Substitutions in a minibinder against aspergillopepsin-2

A phenylalanine in a loop near the N-terminus of the target, aspergillopepsin-2 from Cordycipitaceae, lay between the first and third helices of the starting design. This 72-residue minibinder had three helices and a C-terminal tail that reached the target's strands. Every structure and binding outcome described here was computed rather than measured.

Target sequence: MKFSVALALTAAAAASADSLSRFQSRPVGNDISRRAAGDSNWGGAVQEGSGWTHVTGTVRVPNVSGQSPEAGAAGWVGIDGSKCRTGLLQTGFAVFGDGKIEAWYEWFPEPSYNYDDFKVSAGDELRLSVYSHGLHGGNSTIENLTTGKAASHTFTDISEPLCLTDAEWIVEDFSKGDQPVAFADFGAMQFTDAYAEGDGGKVTPNGAQIMEVTVNGAPRTDCSANAEGVGCKYI

Starting binder sequence: MTAAEEFDDAIWAVLDARNSRERRYYFQRAVDVFENSPSLTPAERALFAADLRRIARIIAALERREGEYHFR

The predicted pose of the binder on its target:
């Protein structure tokens, strides 16, 4: 497929303006129905705000072993990716029907990467945290509270900046390439000890916007949020 | 709808798209509005050119990940 990237790129030399702000909090006025009408691959809770520097939550890894080998579900915490569509700093895990479990970090649109030598089993409790350090840097941490092991990653000089407008706790029907995986029956995921820190101080998920995974307009999760955390059930 | 609004709608559609075919389609629409709309001011042209360059980088990054797991 061909698109006019080269022509657009040659024109960008004239653009010294603060164009990055155009994607940080676009008003949802007349376009809200277009976005709301699409399927959602996120279930969970999003706090909208500003200056998010830290998001954390503890989640038990579900057991989906024995379902279709291609089935999967992910659980993660993150900064941005909802209102701010051009960046997303996240860390979490994916479980697969063949019993595989991966734990990873990502700064969208760069790829996800697995933590080296970090073991996760179904039933383990993971403490997930992301930290922003300005718009182009940050840190992710993952602690396996069951085994006592931990891993982290430091992001430096990342080209696509954060907006710091979304803080979230998410269960996801993720994709392989352009195709969503079969969404695994994860039973339930609960993010506990969950909070975010931003310009308004420390907040819990209480009052957060709830999102539900949908497929062809039908919900696949039943999620809730309160001062104690974020919970999602498969439905 | 103004040319600037059409451009913004196309860019937003790129960001909302869940596959490469739709991203490329809406990106091309944004490029077409940019190239063929005499009503765009020089200030708008400067901003939209930067937008196109940034979105093209995002599209290229996602296309390099074809066949990989995507969490977003």
């Amino acid at each position: 497929m061909k698109f006019s990237v080269a022509l657009a790129l040659t024109a960008a030399a004239a653009a010294s303006a603060d164009s990055l702000s155009r994607f940080q909090s676009r008003p949802v006025g007349n376009d809200i129905s277009r976005r709301a009408a699409g399927d959602s691959n996120w279930g969970g809770a999003v706090q909208e705000g500003s200056g998010w520097t830290h998001v954390t939550g503890t989640v038990r890894v579900p057991n989906v072993s024995g379902q279709s080998p291609e089935a999967g579900a992910a659980g993660w915490v993150g900064i941005d990716g909802s209102k701010c569509r051009t960046g997303l700093l996240q860390t979490g895990f994916a479980v697969f029907g063949d019993g595989k479990i991966e734990a990873w970090y990502e700064w969208f649109p760069e790829p996800s990467y697995n933590y080296d030598d970090f073991k996760v089993s179904a039933g383990d409790e993971l403490r997930l945290s992301v930290y922003s350090h300005g718009l182009h840097g940050g840190n992710s941490t993952i602690e396996n509270l069951t085994t006592g092991k931990a891993a982290s990653h430091t992001f430096t000089d990342i080209s696509e900046p954060l907006c710091l407008t979304d803080a979230e706790w998410i269960v996801e029907d993720f994709s392989k390439g352009d195709q969503p995986v079969a969404f695994a029956d994860f039973g339930a995921m609960q993010f506990t000890d969950a909070y975010a820190e931003g310009d308004g101080g420390k907040v819990t998920p209480n009052g957060a916007q709830i999102m539900e995974v949908t497929v062809n307009g039908a919900p696949r999760t039943d999620c809730s949020a309160n001062a104690e955390g974020v919970g999602c059930k498969y439905i | 709808m103004t040319a600037a609004e059409e451009f913004d709608d196309a860019i937003w559609a790129v960001l909302d798209a869940r596959n490469s075919r739709e991203r490329r389609y809406y990106f091309q629409r944004a490029v077409d509005v940019f190239e063929n709309s005499p009503s765009l001011t020089p200030a708008e042209r400067a901003l939209f050119a930067a937008d196109l360059r940034r979105i093209a980088r995002i599209i290229a990054a996602l296309e390099r990940r074809e066949g990989e797991y995507h969490f977003r």

Each step introduced substitutions into the binder and was compared with the running best, initially the starting design.

Step 1. The A61T variant was predicted to have higher affinity and became the running best. In helix 3, alanine had rested on target P109, and threonine reached E110 as well. The slightly larger side chain probably covered this loop more fully, although binder F27 lost contact with target V5.

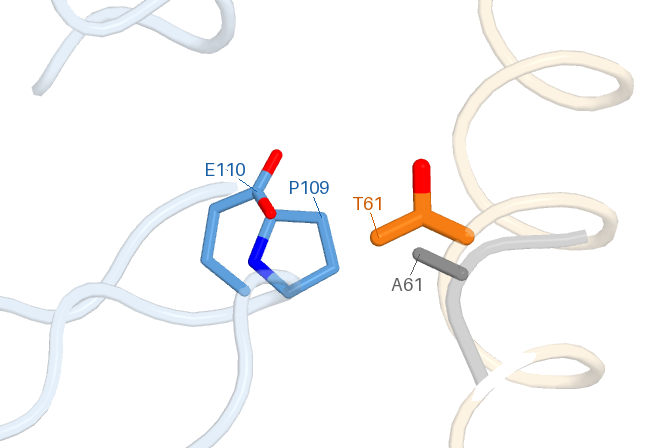
A61T beside target P109 and E110, with the old side chain in gray, the new one in orange and target residues in blue. The close-ups each come from a single predicted structure, whose polar contacts are dashed; the discussion ignores those that don't recur across predictions.

Step 2. In mutant D51W, predicted binding was preserved, and the running best stood. This helix 3 aspartate had formed a salt bridge with target R22 and a hydrogen bond to the L20 backbone. Tryptophan instead lay against target F23 and T86, so new packing may have offset the lost polar bonds.

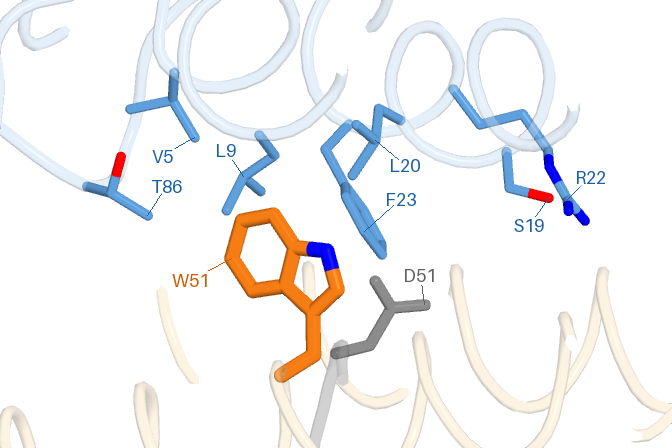
D51W with target L20, R22, F23 and T86.

Step 3. With I58N, predicted binding went down sharply, and the substitution was dropped. The isoleucine, in helix 3, had packed against target T86, P109 and E160, whereas the variant could not be placed reliably. A polar amide was probably a poor match for the carbon surfaces of these residues.

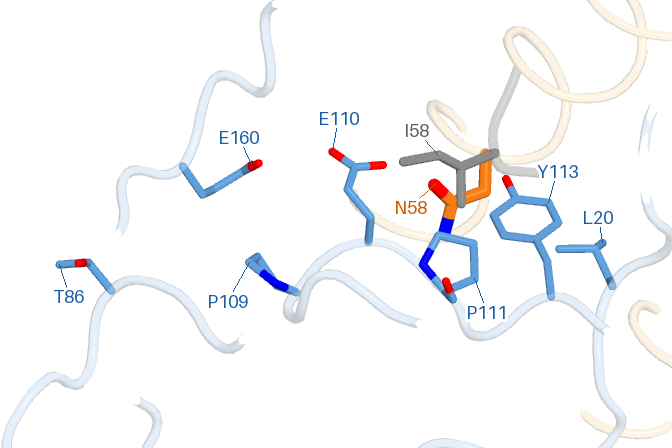
I58N with target T86, P109 and E160.

Step 4. Predicted binding after R72F improved, giving a new running best. Both versions of the binder's last residue touched target F108 and made backbone hydrogen bonds to N41 and E172. Arginine had also bonded to the backbone of target R85, but at the cost of bringing like charges together. Phenylalanine plausibly relieved that repulsion while suiting the aromatic neighbor.

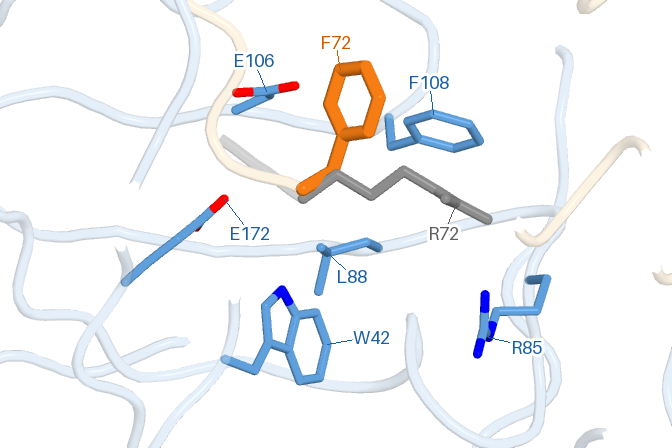
R72F with target R85, F108 and E172.

Step 5. Y26A with L62F was expected to weaken binding greatly and was not kept. Position 26, in helix 2, had no stable target contact in either form. In helix 3, leucine had touched target F108 and P109, but phenylalanine kept only F108, and binder R65 lost its salt bridge to target E106. The ring may have crowded this region, or removing the tyrosine may have loosened the binder's fold.

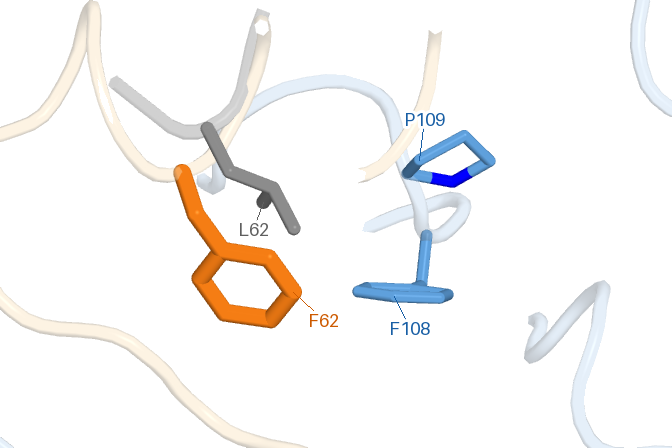
L62F with target F108 and P109.

Step 6. The R18Y, I58F variant had much lower predicted affinity and was discarded. In the loop after helix 1, arginine had packed on target N41, whereas tyrosine only grazed D178. Phenylalanine at 58 kept target F108 and P109 but lost T86 and E160. Together with step 3, this suggested that position 58 needed a compact, nonpolar side chain, though R18Y may have shared the blame.

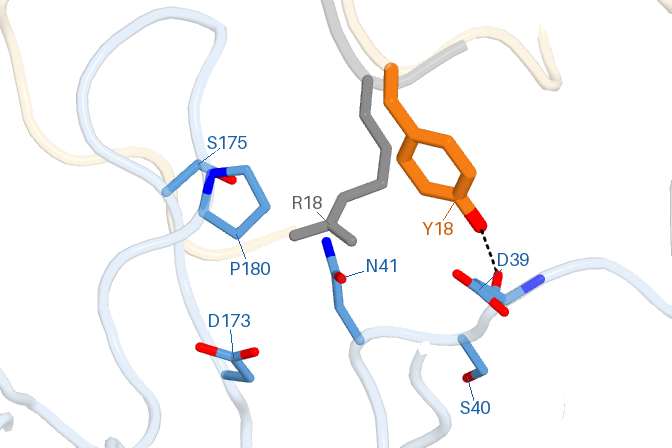
R18Y with target N41, D173 and P180.

Step 7. In mutant D16M, R54I, predicted binding was greatly diminished, and neither substitution was retained. Methionine in helix 1 still touched target R85 but could not form the aspartate's salt bridge. In helix 3, R54 had paired with target E160 and hydrogen-bonded to T86, while isoleucine merely packed against A15, L20 and F23. Losing charge pairing on both helices was the likely cost.

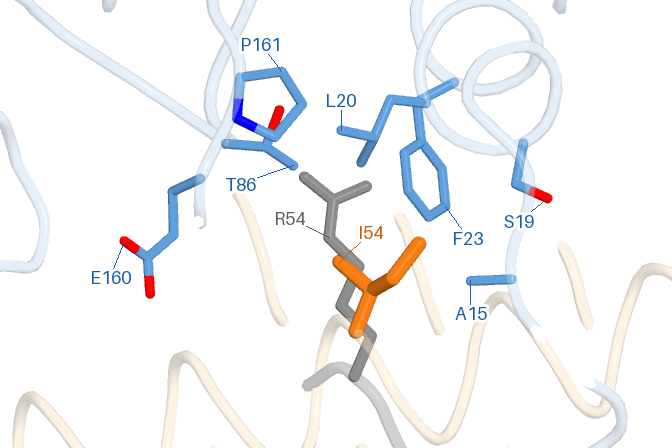
R54I with target A15, L20, F23, T86 and E160.

Step 8. With N19Y and R65L, predicted binding fell steeply, leaving the running best unchanged. Loop residue N19 had touched target D178. R65, in helix 3, had formed a salt bridge with target E106 and hydrogen bonds to the P109 and E110 backbone. No dependable binding mode emerged for the variant. Leucine could make none of those bonds, a plausible cause, but it was not tested alone.

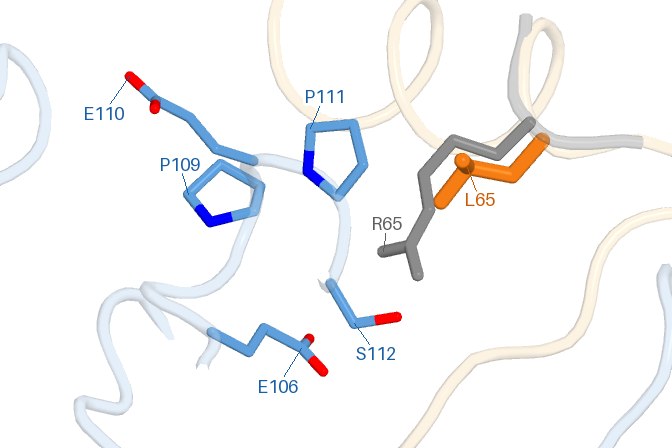
R65L with target E106, P109, E110 and P111.

Step 9. Predicted binding after W12M and F71M was much reduced, and the pair was dropped. W12, in helix 1, had covered target F23, R26 and R85, of which methionine kept only R85. In the tail, F71 had nestled among target A74, A94, W104, S112 and F174, whereas methionine found no lasting contact. The binder adopted a different pose, suggesting that one or both aromatic residues had anchored it.

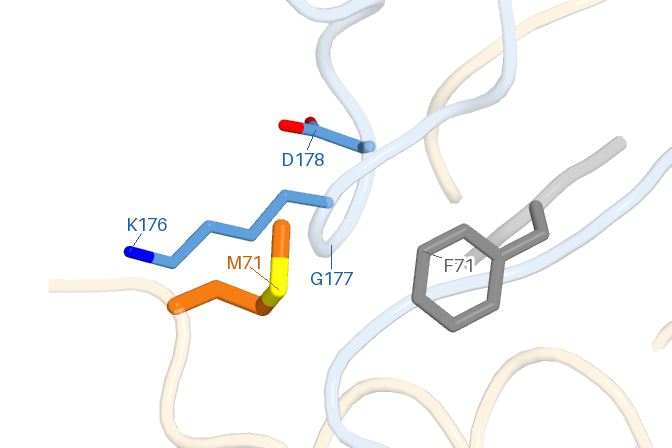
F71M with target K176, G177 and D178, the old binder laid onto the new pose.

Step 10. R53E with E68K was expected to improve binding, and both were carried forward. In helix 3, R53 had lacked a persistent partner, while glutamate touched target A8. Tail position 68 kept its backbone hydrogen bond with target G177 despite the charge reversal. Binder W12 gained contact with target S25 and P27, but these small shifts did not clearly explain the result.

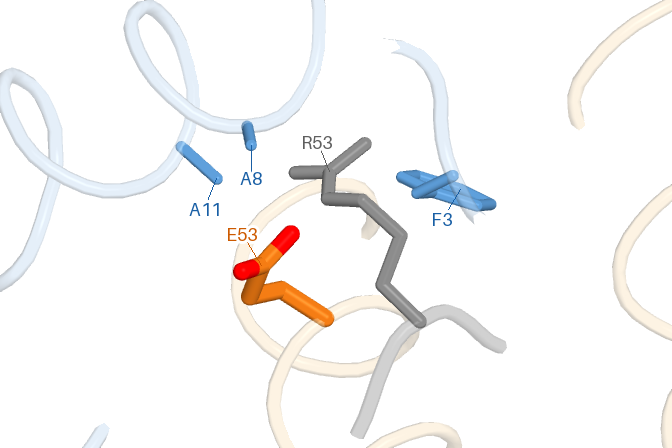
R53E with target F3, A8 and A11.

Step 11. The Y69K variant showed a large loss of predicted affinity and was set aside. This tail tyrosine had packed among target F96, F174, K176 and V181, and with lysine the model settled on no reliable pose. A flexible, charged chain probably could not replace a ring on this largely hydrophobic patch.

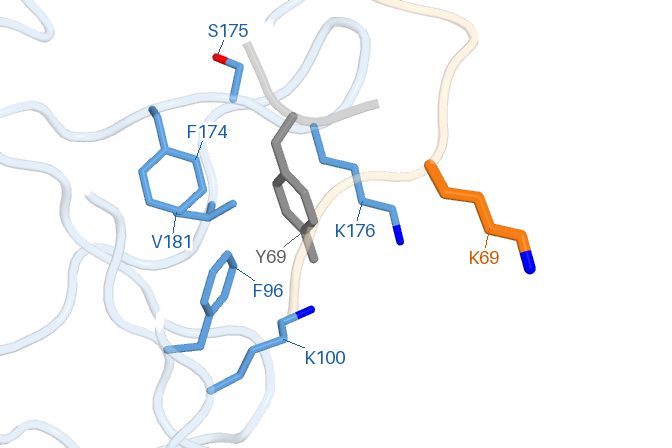
Y69K with target F96, F174, K176 and V181, the variant laid onto the earlier design's pose.

Step 12. In mutant L15I, A50L, predicted binding was strongly diminished, and the running best stood. In helix 1, isoleucine kept leucine's packing on target F23 and R85 but lost T86 and the backbone hydrogen bond to R85. In helix 3, A50 had only brushed the target, while leucine packed on its A12, A15 and S19. Either the altered branching at 15 or the added bulk at 50 may have disturbed the fit.

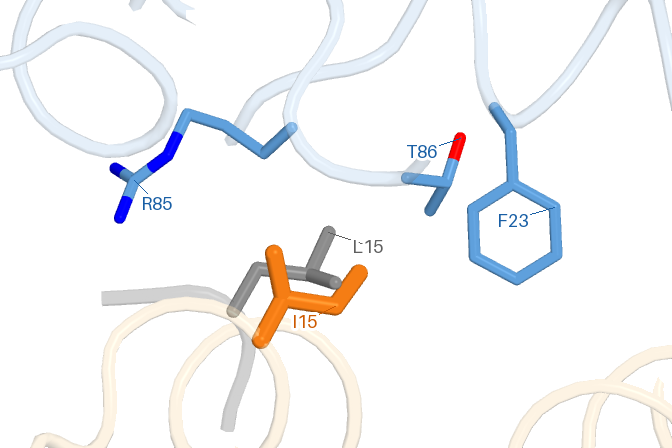
L15I with target F23, R85 and T86.

Step 13. With Y69E, predicted binding went down markedly, and tyrosine was retained. The contacts with target F96, F174, K176 and V181 again gave way to an uncertain pose, even though glutamate might have paired with K176. Since both charges fared badly here, the loss of ring packing was the likelier cause.

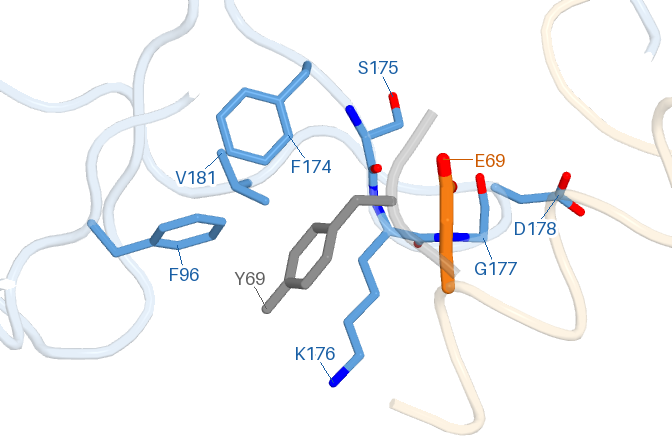
Y69E with target F96, F174, K176 and V181, the variant laid onto the earlier design's pose.

Step 14. Predicted binding after D51E was greatly reduced, and the substitution was not kept. Like aspartate, glutamate formed a salt bridge with target R22 and packed on R22 and F23. Binder W12 lost target S25, R26 and P27, which may have mattered. The contacts at 51 did not explain the result, especially as the bulkier tryptophan had been tolerated in an earlier background.

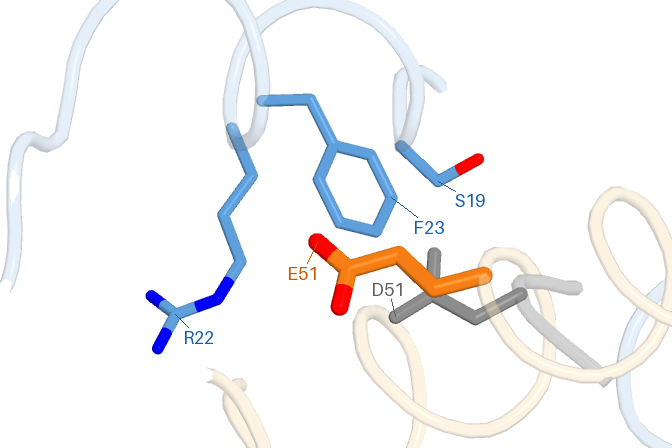
D51E with target S19, R22 and F23.

Step 15. D8E with N19R was expected to improve binding, and the variant became the running best. In helix 1, the longer glutamate kept the salt bridge with target R22 and also reached F23. At 19, arginine replaced simple packing on target D178 with a hydrogen bond to its backbone. Helix 3 also gained contacts with target S19. The added reach of either side chain could have helped.

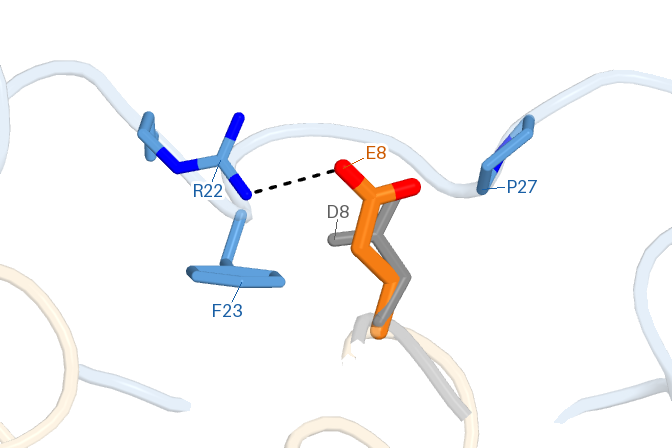
D8E with target R22, F23 and P27.

Step 16. The S20N, F72R variant had far lower predicted affinity and was discarded. Position 20, in helix 2, kept its backbone hydrogen bond to target D178. Arginine at 72 still touched target L88 and F108 but lost the phenylalanine's packing on G81 and R85. This agreed with step 4, although a contribution from S20N could not be excluded.

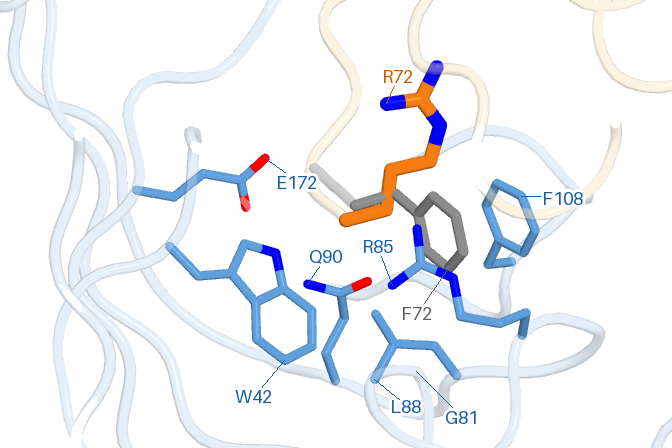
F72R with target G81, R85, L88 and F108.

Step 17. In mutant S20R, L52T, predicted binding was sharply diminished, and neither substitution was carried forward. Arginine preserved the backbone hydrogen bond to target D178 but formed no salt bridge with it. In helix 3, leucine had packed against target F3, a contact that threonine lost, as did binder F34. Weaker hydrophobic cover of F3 was one possible cause, and a larger side chain at 20 was another.

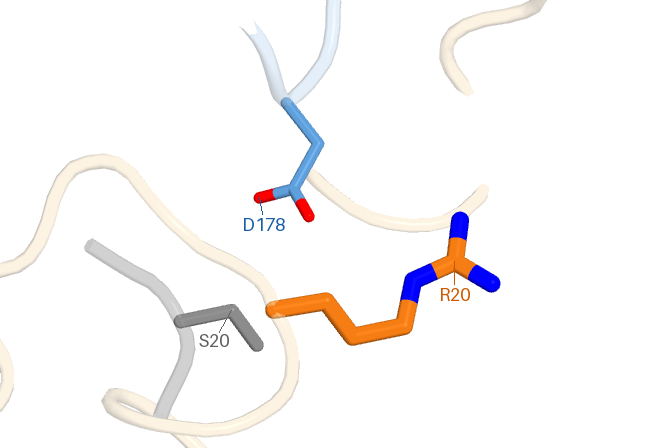
S20R with target D178.

The best design overall was that of step 15, carrying D8E, N19R, R53E, A61T, E68K and R72F. It was predicted to bind far better than the starting design, with a confidently modelled interface.

Final binder sequence: MTAAEEFEDAIWAVLDARRSRERRYYFQRAVDVFENSPSLTPAERALFAADLERIARIIATLERREGKYHFF

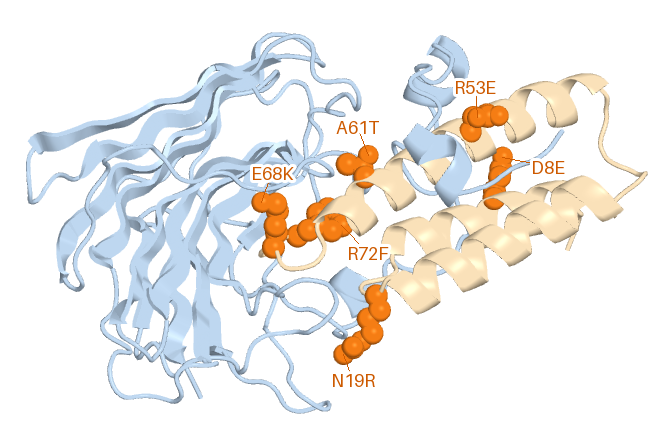
The final complex, with the target in pale blue, the binder in pale orange and side chains differing from the start as orange spheres.

The predictions favored an aromatic binder tail held by backbone hydrogen bonds: Y69 against target F96 and F174, F71 beside W104, and F72 against L88 and F108. On the helices, they favored a compact hydrophobic residue at 58 and threonine over alanine at 61, both facing target P109. Evidence from paired substitutions also supported keeping binder W12 and L15 on target F23, and L62 on target F108. The same caveat applied to the charge pairs, in which binder E8 and D16 met target R22 and R85, and binder R54 and R65 met target E160 and E106.

The predictions disfavored charge at binder position 69, a polar amide at 58 and arginine at 72, next to target R85. Conservative substitutions were not necessarily safe either, since glutamate at 51 kept its salt bridge yet greatly weakened modelled binding.